A methionine lies on a strand of the lipoate--protein ligase from a Desulfurococcaceae archaeon, offering its flexible, nonpolar side chain to a binder. Around it are more hydrophobic residues, several charges and backbone available for hydrogen bonding. Here a 92-residue minibinder is varied against this site. All structures and binding effects are model predictions, so experiments might tell a different story.

Target sequence: MSEALIICDEKKRVGGKIVKVCVKLRDDLVERVMISGDFFVDPAEKFEELLQELSCMRIRKDEVVTVVAELLKKKELEFSGVTTEDILEVLNKILQ

Starting binder: QKKRRRLAMIYLFDPLPDGRLQVIVRFLIGENEVELKFRFEPKGKDVESSKELKIKGKKELSEEDKKLIEEIRRRKYNLGREFFILFFMDDQ

A model of the two together, with the target as the first chain:
Amino acid sequence: MSEALIICDEKKRVGGKIVKVCVKLRDDLVERVMISGDFFVDPAEKFEELLQELSCMRIRKDEVVTVVAELLKKKELEFSGVTTEDILEVLNKILQ
Amino acid sequence: QKKRRRLAMIYLFDPLPDGRLQVIVRFLIGENEVELKFRFEPKGKDVESSKELKIKGKKELSEEDKKLIEEIRRRKYNLGREFFILFFMDDQ
Repeated sequence: MSEALIICDEKKRVGGKIVKVCVKLRDDLVERVMISGDFFVDPAEKFEELLQELSCMRIRKDEVVTVVAELLKKKELEFSGVTTEDILEVLNKILQ
Repeated sequence: QKKRRRLAMIYLFDPLPDGRLQVIVRFLIGENEVELKFRFEPKGKDVESSKELKIKGKKELSEEDKKLIEEIRRRKYNLGREFFILFFMDDQ
């Protein structure tokens, strides 16, 4: 029986801003990704759409960073205090 | 404007050491900073939660702003509850 594993990691930037990422992983498939932190993001509705899309996925762990990067780009989000590269860095660390 | 205002938001999804999930949402309404804090924990098959609201700023909120805050509170609570269930209670 395969159990899901939840792995979280974070990056704290100079000035106290935090990017947190959690992954729900079953075997080699990523089922959910959560992106959070104490940053601002605009437009908030597009970020919520992103989170909804990330909550239901079935992506191999060696592909998920690329998929998330494409979704972030497509949503045309503006982050303040962090960057999309920070988010992807944390996600990549989780999946090493 | 007939559409909802765009709001820049912080959304912090923070597992606590005691097994609860804390969700903090911060956003701006004019010059006021609003903070919503939810904490979720399992109660059998259900979810038990708490809610906190803080507003920082020097300007009074209009009735329209108060209604917007409550709508955001409801939507963010529902989202946080769904993620708590999916991540921490959904056993497949």

The methionine is the target's Met34, and the binder initially meets it with Phe13, from a strand, and Phe83 and Phe87, from a helix. The binder's strand and the loop before it run along target residues Ser36 to Ala44, while its helix extends from target Glu48 toward Lys24 and Arg32. Each variant changes the best binder so far, called the baseline, and is compared with it.

## Variant 1: Arg75Tyr

Arg75Tyr is predicted to be neutral. On the binder's helix, arginine forms a salt bridge with target Glu48, and tyrosine replaces it with a hydrogen bond to the same residue. One polar interaction seems to stand in for the other. The starting design remains the baseline.

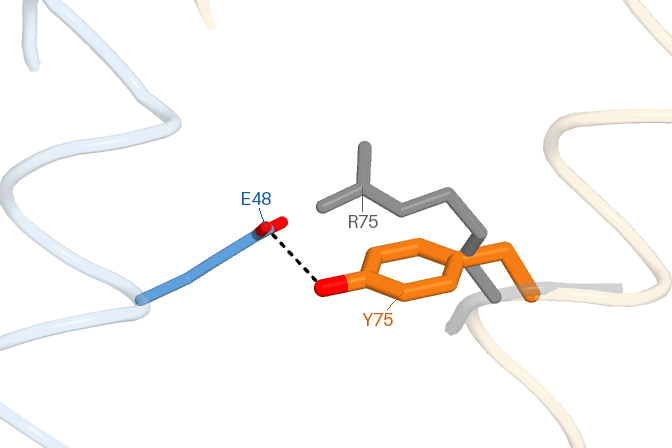
Arg75Tyr beside target Glu48, with the old side chain in gray, the new one in orange and the target in blue. Dashes in these pictures mark polar contacts in a single prediction; only those that persist from model to model count as bonds in the text.

## Variant 2: Leu7Pro/Asp91Tyr

Leu7Pro/Asp91Tyr makes little difference to predicted binding and is not kept. Both are loop positions: residue 7 only grazes the target as leucine or proline, and residue 91 has no lasting contact either way. Nearby, binder Asp90 switches its salt bridge from target Arg32 to Arg26.

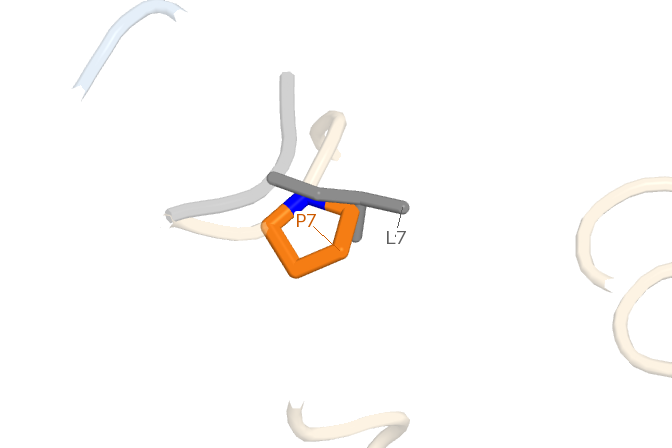
Leu7Pro, with no target residue near enough to show.

## Variant 3: Ala8Ser/Glu82Leu

Ala8Ser/Glu82Leu is computed to be favorable and becomes the baseline. In the binder's loop, serine rests against target Phe40 just as alanine does. On the helix, Glu82 brushes target Gln52, whereas leucine has no stable partner. These contacts do not explain the gain, and neither change can be credited alone.

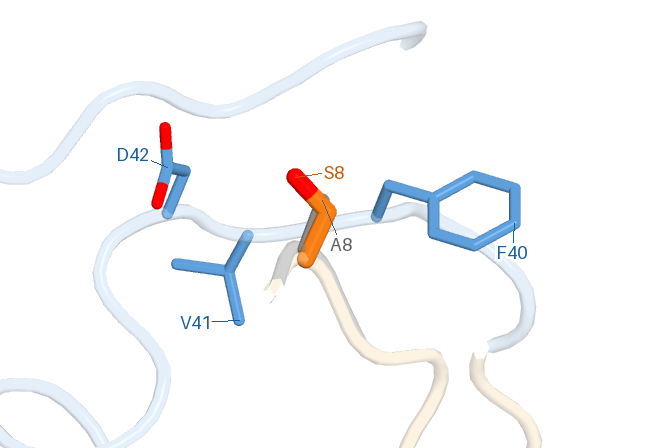
Ala8Ser with target Phe40, Val41 and Asp42.

## Variant 4: Pro15Gln/Leu86Tyr

With Pro15Gln/Leu86Tyr, the design is predicted to bind far worse. Pro15 on the binder's strand lies against target Cys22, a contact glutamine gives up. On the helix, Tyr86 still leans on target Arg32 but lacks leucine's backbone hydrogen bond to it. The whole binder shifts, and its Phe13 loses a backbone hydrogen bond to target Ser36. Either change could be responsible.

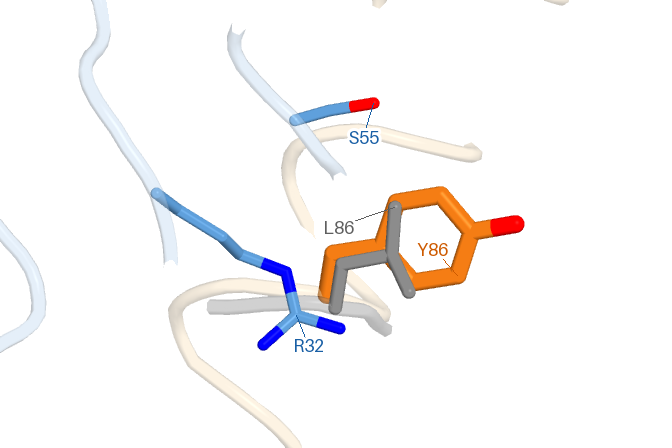
Leu86Tyr near target Arg32 and Ser55.

## Variant 5: Phe13Glu/Leu79Val

Phe13Glu/Leu79Val is predicted to be strongly deleterious. In the baseline, binder Phe13 sits against target Cys22 and Met34, and binder Leu79 against target Glu48 and Gln52. The variant cannot be placed reliably, so its contacts are unknown. Putting a charge on a nonpolar patch is a plausible cause, though the shorter valine may also cost packing.

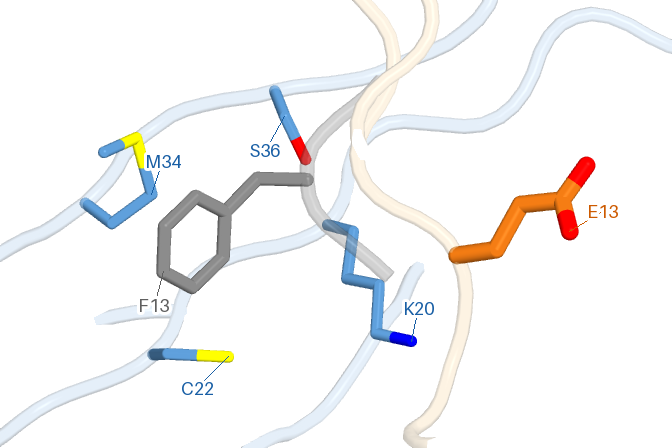
Phe13Glu laid onto the earlier design's pose, with target Lys20, Cys22, Met34 and Ser36.

## Variant 6: Leu7Phe/Arg75Trp

The pair Leu7Phe/Arg75Trp is computed to be unfavorable. In this baseline, binder Leu7 shares a backbone hydrogen bond with target Ala44, which disappears with phenylalanine. Tryptophan at 75 trades the salt bridge to target Glu48 for packing and a hydrogen bond. Since tyrosine is tolerated there, the lost charge alone is an unlikely explanation.

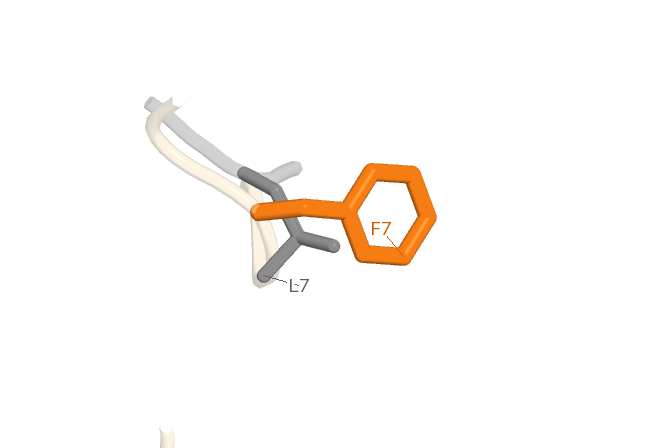
Leu7Phe, with the old binder laid onto the new pose and no target residue close enough to draw.

## Variant 7: Leu7Ile/Phe83Ile

Leu7Ile/Phe83Ile is predicted to bind worse than the baseline. The ring of binder Phe83 spans target Met34, Leu51, Gln52 and Ser55, while the smaller isoleucine only skims Met34 and Ser55. Binder residue 7 also loses its backbone bond to target Ala44, so the cost may be shared.

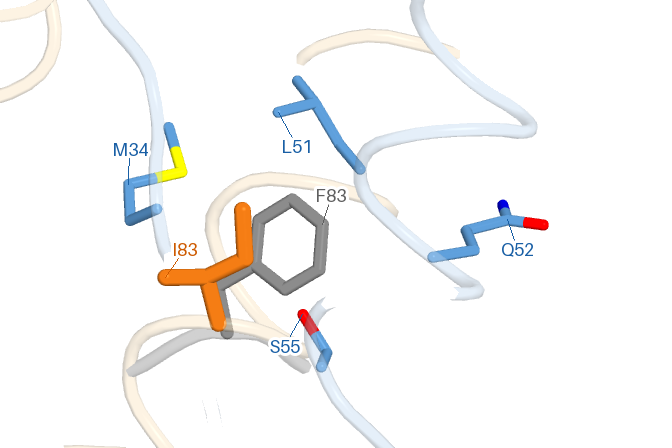
Phe83Ile among target Met34, Leu51, Gln52 and Ser55.

## Variant 8: Phe13Tyr

On its own, Phe13Tyr is predicted to be deleterious. Tyrosine adds just a hydroxyl, yet the residue loses its packing with target Cys22 and Met34 and its backbone bond to Ser36, leaving a faint touch on target Lys20. The site may not accommodate a longer ring system with a polar tip.

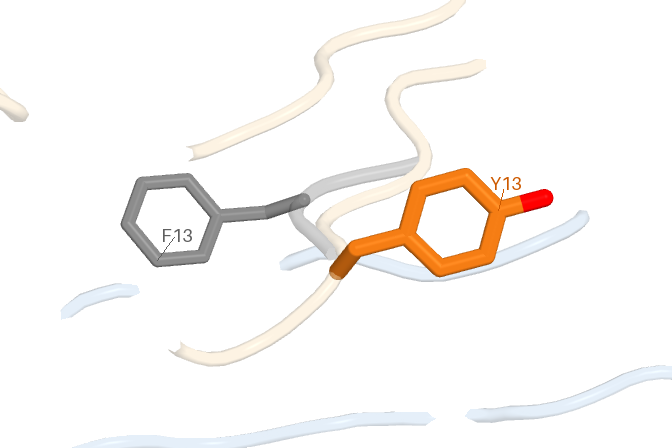
Phe13Tyr, with the old binder laid onto the new pose and no target residue within drawing range.

## Variant 9: Met9Ile/Asp90Ala

Met9Ile/Asp90Ala is computed to be unfavorable. Binder Met9 nestles against target Ala44, but the branched isoleucine makes only glancing contacts along that loop. Near the binder's other end, alanine removes the salt bridges from Asp90 to target Lys24 and Arg32. It also removes a like charge near target Glu31, but any relief appears too small to offset the losses.

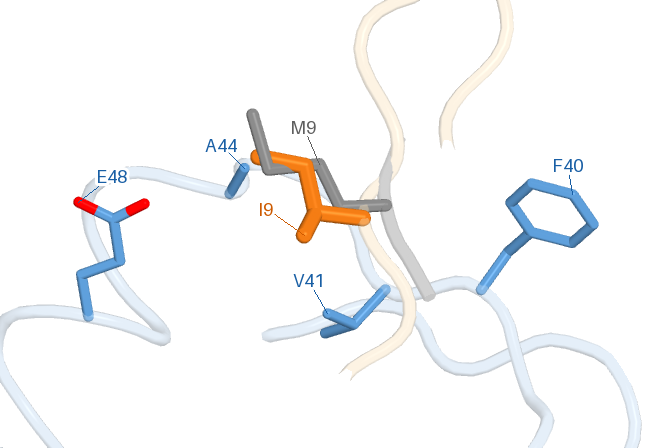
Met9Ile with target Phe40, Val41, Ala44 and Glu48.

## Variant 10: Leu7Asp

Predicted binding is about the same with Leu7Asp, so the baseline stands. The backbone bond to target Ala44 is lost, while binder Met9 gains packing against target Val41 and Phe47. The loop seems able to compensate, which cautions against blaming that bond alone for earlier setbacks.

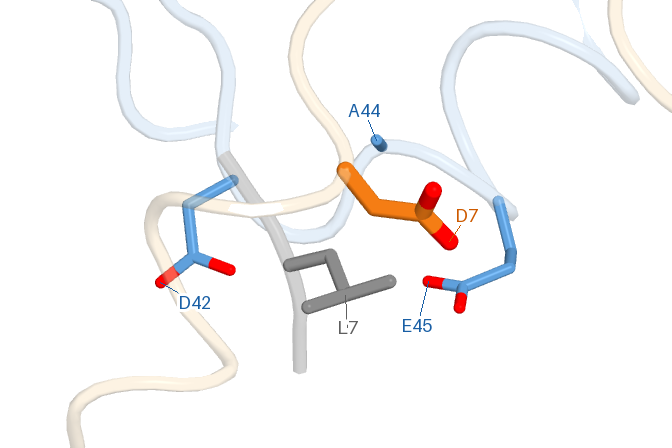
Leu7Asp beside target Asp42, Ala44 and Glu45.

## Variant 11: Phe83Leu/Leu86Gln

A binder carrying Phe83Leu/Leu86Gln is predicted to bind worse. Leucine at 83 keeps target Met34 but lets go of Leu51, Gln52 and Ser55. Glutamine at 86 retains the backbone bonds to target Lys24 and Arg32 and adds contact with Ser55. The missing ring is the likelier cause, although the two changes are not tested separately.

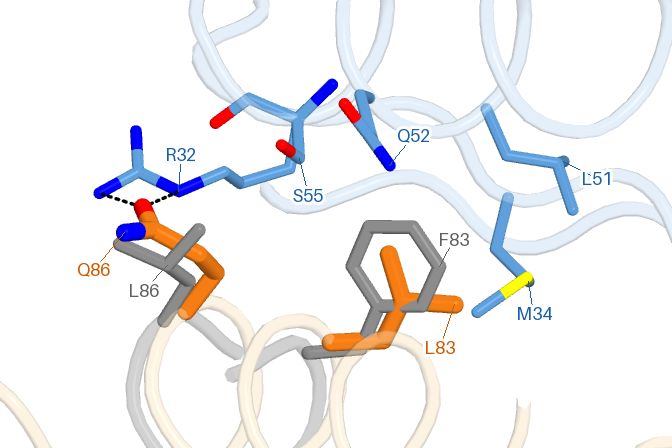
Leu86Gln and Phe83Leu with target Arg32, Met34, Leu51, Gln52 and Ser55.

## Variant 12: Lys76Tyr

Lys76Tyr is computed to be unfavorable. This lysine on the binder's helix hardly reaches target Glu48 in the baseline, whereas tyrosine lies against it and forms a hydrogen bond. The added contact looks helpful and leaves the outcome unexplained.

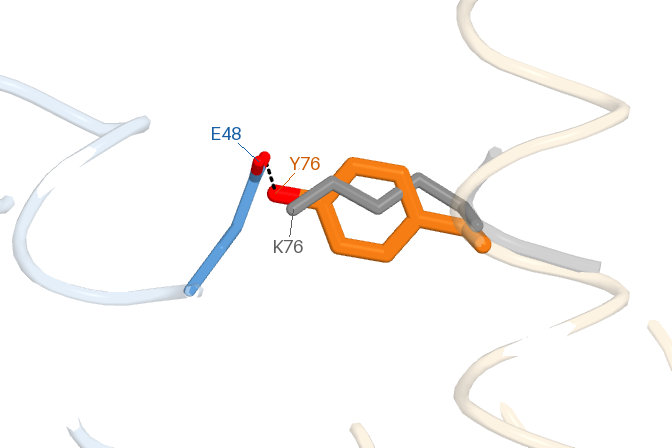
Lys76Tyr next to target Glu48.

## Variant 13: Leu12Gln

Leu12Gln is predicted to be strongly beneficial and joins Ala8Ser/Glu82Leu in the baseline. On the binder's strand, leucine contacts target Gly37, and glutamine extends that contact to Asp38. A polar amide may suit this acidic loop better than a hydrocarbon does.

The binder's preceding loop adjusts too: Ser8 moves from target Phe40 to Asp42, and binder Arg4 gains packing and a salt bridge with target Glu45.

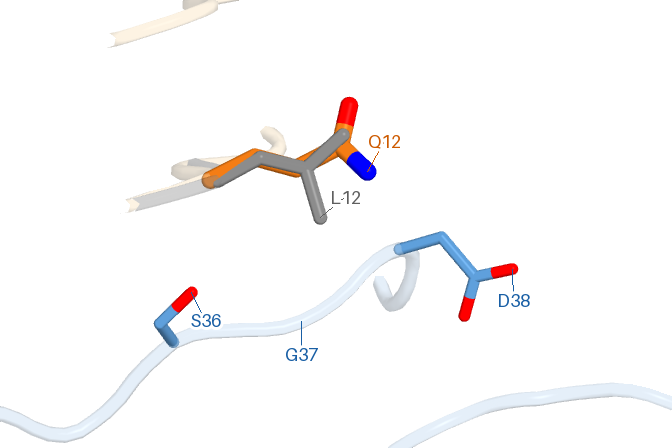
Leu12Gln along target Ser36, Gly37 and Asp38.

## Variant 14: Pro15Phe

Against the new baseline, Pro15Phe is predicted to bind far worse. Phenylalanine keeps the contact with target Cys22 and also reaches Cys8, but binder Ser8 and Met9 lose their packing with target Asp42 and Phe47, respectively. Proline's compact, rigid shape may help seat the strand and its neighboring loop.

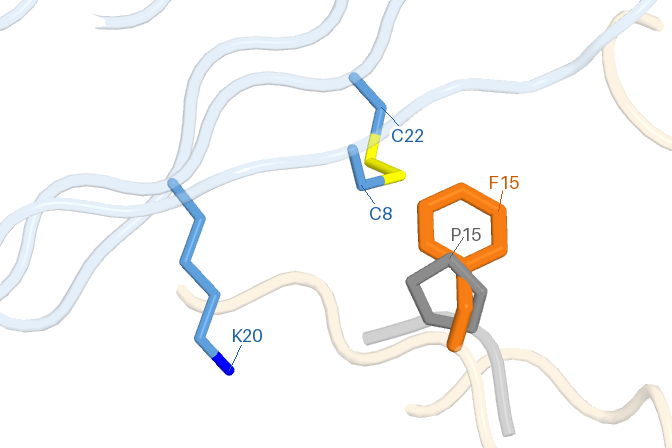
Pro15Phe with target Cys8, Lys20 and Cys22.

## Variant 15: Lys3Leu/Phe13Tyr

Lys3Leu/Phe13Tyr is computed to be highly unfavorable. Binder residue 3, in a loop, has no persistent target contact in either form. Tyrosine at 13 lies against target Met34 and Ser36 but loses Cys22 and the backbone bond to Ser36. The binder's loop also loses its bonds to target Ala44 and Glu45. The contacts point toward position 13, without isolating it.

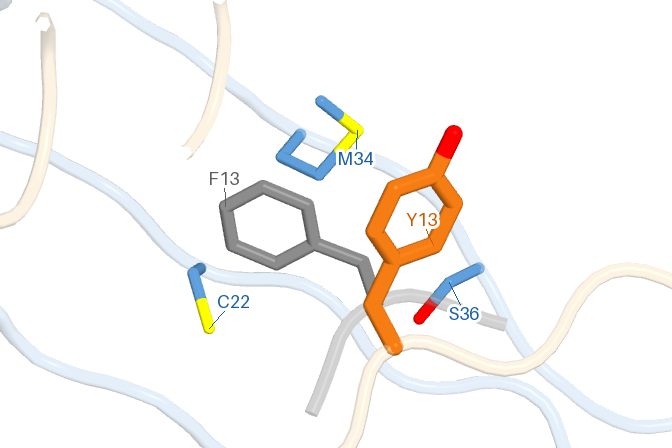
Phe13Tyr beside target Cys22, Met34 and Ser36.

## Variant 16: Leu86Met

Leu86Met is predicted to be strongly deleterious. Methionine preserves the packing and backbone bond with target Arg32, but the backbone bond to target Lys24 goes. Farther away, binder Tyr11 gains contacts while binder Arg4 and Ser8 lose theirs with target Glu45 and Asp42. A longer, more flexible side chain may alter how the helix end sits.

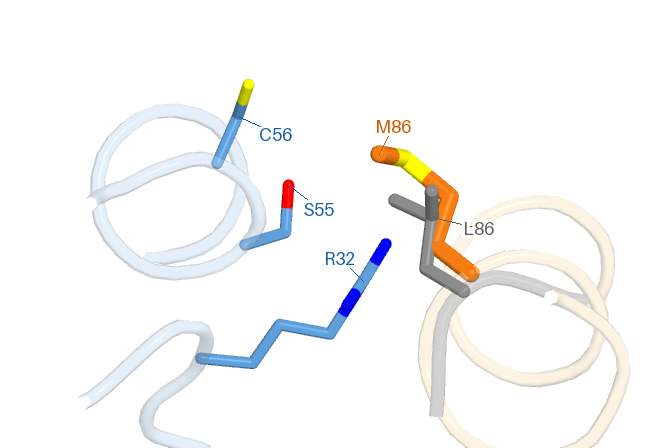
Leu86Met near target Arg32, Ser55 and Cys56.

## Variant 17: Phe13Tyr

Phe13Tyr, now alone on the baseline containing Gln12, is predicted to bind far worse. Tyrosine again touches target Met34 and Ser36 while giving up Cys22 and the backbone bond to Ser36. The hydroxyl is therefore enough for a large computed penalty, without Lys3Leu.

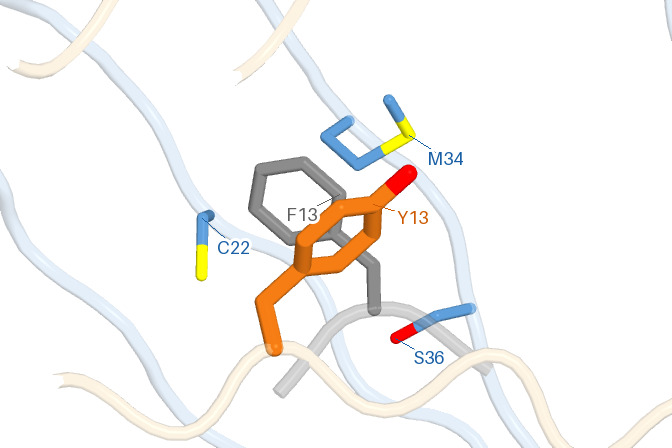
Phe13Tyr with target Cys22, Met34 and Ser36.

## Variant 18: Phe13Tyr/Leu86Ala

Together, Phe13Tyr/Leu86Ala are computed to be very unfavorable. Tyrosine shows the same losses at target Cys22 and Ser36. Alanine at 86 keeps leucine's backbone bonds to target Lys24 and Arg32, along with contact to Arg32. Because Phe13Tyr is so costly by itself, alanine's effect cannot be judged.

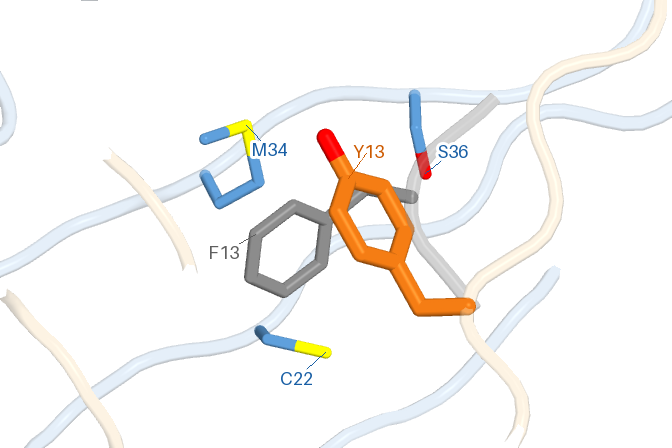
Phe13Tyr near target Cys22, Met34 and Ser36.

## Variant 19: Glu64Asp

Glu64Asp is predicted to be neutral and is not adopted. Neither acid engages the target from this position on the binder's helix. Binder Arg4 loses its packing and salt bridge with target Glu45 at no evident cost, suggesting that this pairing is not the main source of the gain from Leu12Gln.

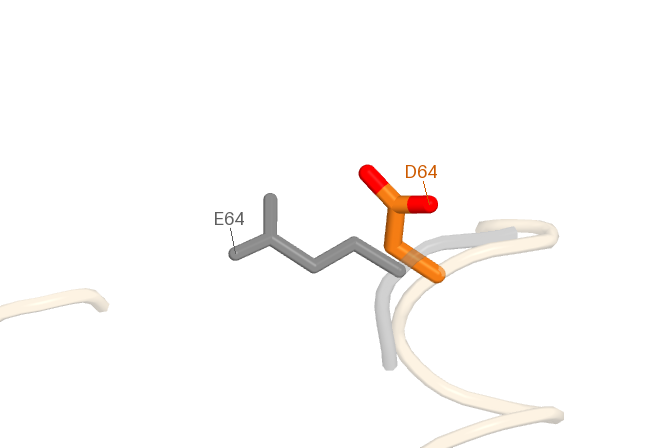
Glu64Asp, with no target residue close enough to appear.

## What this target wants

The best design overall is Ala8Ser/Leu12Gln/Glu82Leu. It is predicted to bind far better than the starting binder, and its interface is modelled with confidence.

Final binder: QKKRRRLSMIYQFDPLPDGRLQVIVRFLIGENEVELKFRFEPKGKDVESSKELKIKGKKELSEEDKKLIEEIRRRKYNLGRLFFILFFMDDQ

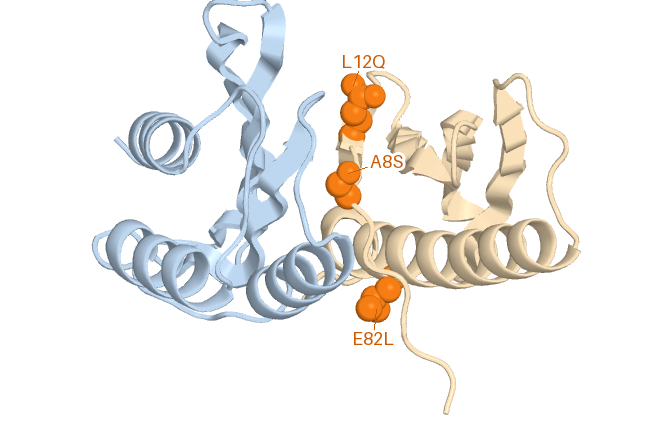
The final complex, with the target in pale blue, the binder in pale orange and side chains that differ from the start as orange spheres.

The predictions favor a binder that follows the target's backbone, with hydrogen bonds from binder Met9, Tyr11 and Phe13 to target Val41, Gly37 and Ser36, respectively. Along this stretch they prefer polar glutamine to leucine at position 12, beside target Asp38, and compact proline at 15, against target Cys22. Binder Ser8 and Leu82 are supported only as a pair.

Around target Met34, the predictions favor phenylalanine. The evidence is strongest at binder position 13, where even tyrosine is costly, and suggestive at 83, where smaller aliphatic residues cover less of the target's helix. Binder Phe87 also fills this patch but is never varied. Beside it, leucine is preferred to methionine at 86.

At the rim, the final model pairs opposite charges: binder Arg75 and Lys76 with target Glu48, and binder Asp14, Asp90 and Asp91 with target Lys20, Arg32 and Arg26. Not all of these seem essential, since binder positions 75 and 91 accept some substitution, as do 7 and 64.

The predictions argue against a polar tip or negative charge at binder position 13, replacing Pro15, shrinking Phe83, tyrosine at 76 and the combination Met9Ile/Asp90Ala. They favor keeping the strand and its nonpolar anchors seated over adding bulk for an extra contact.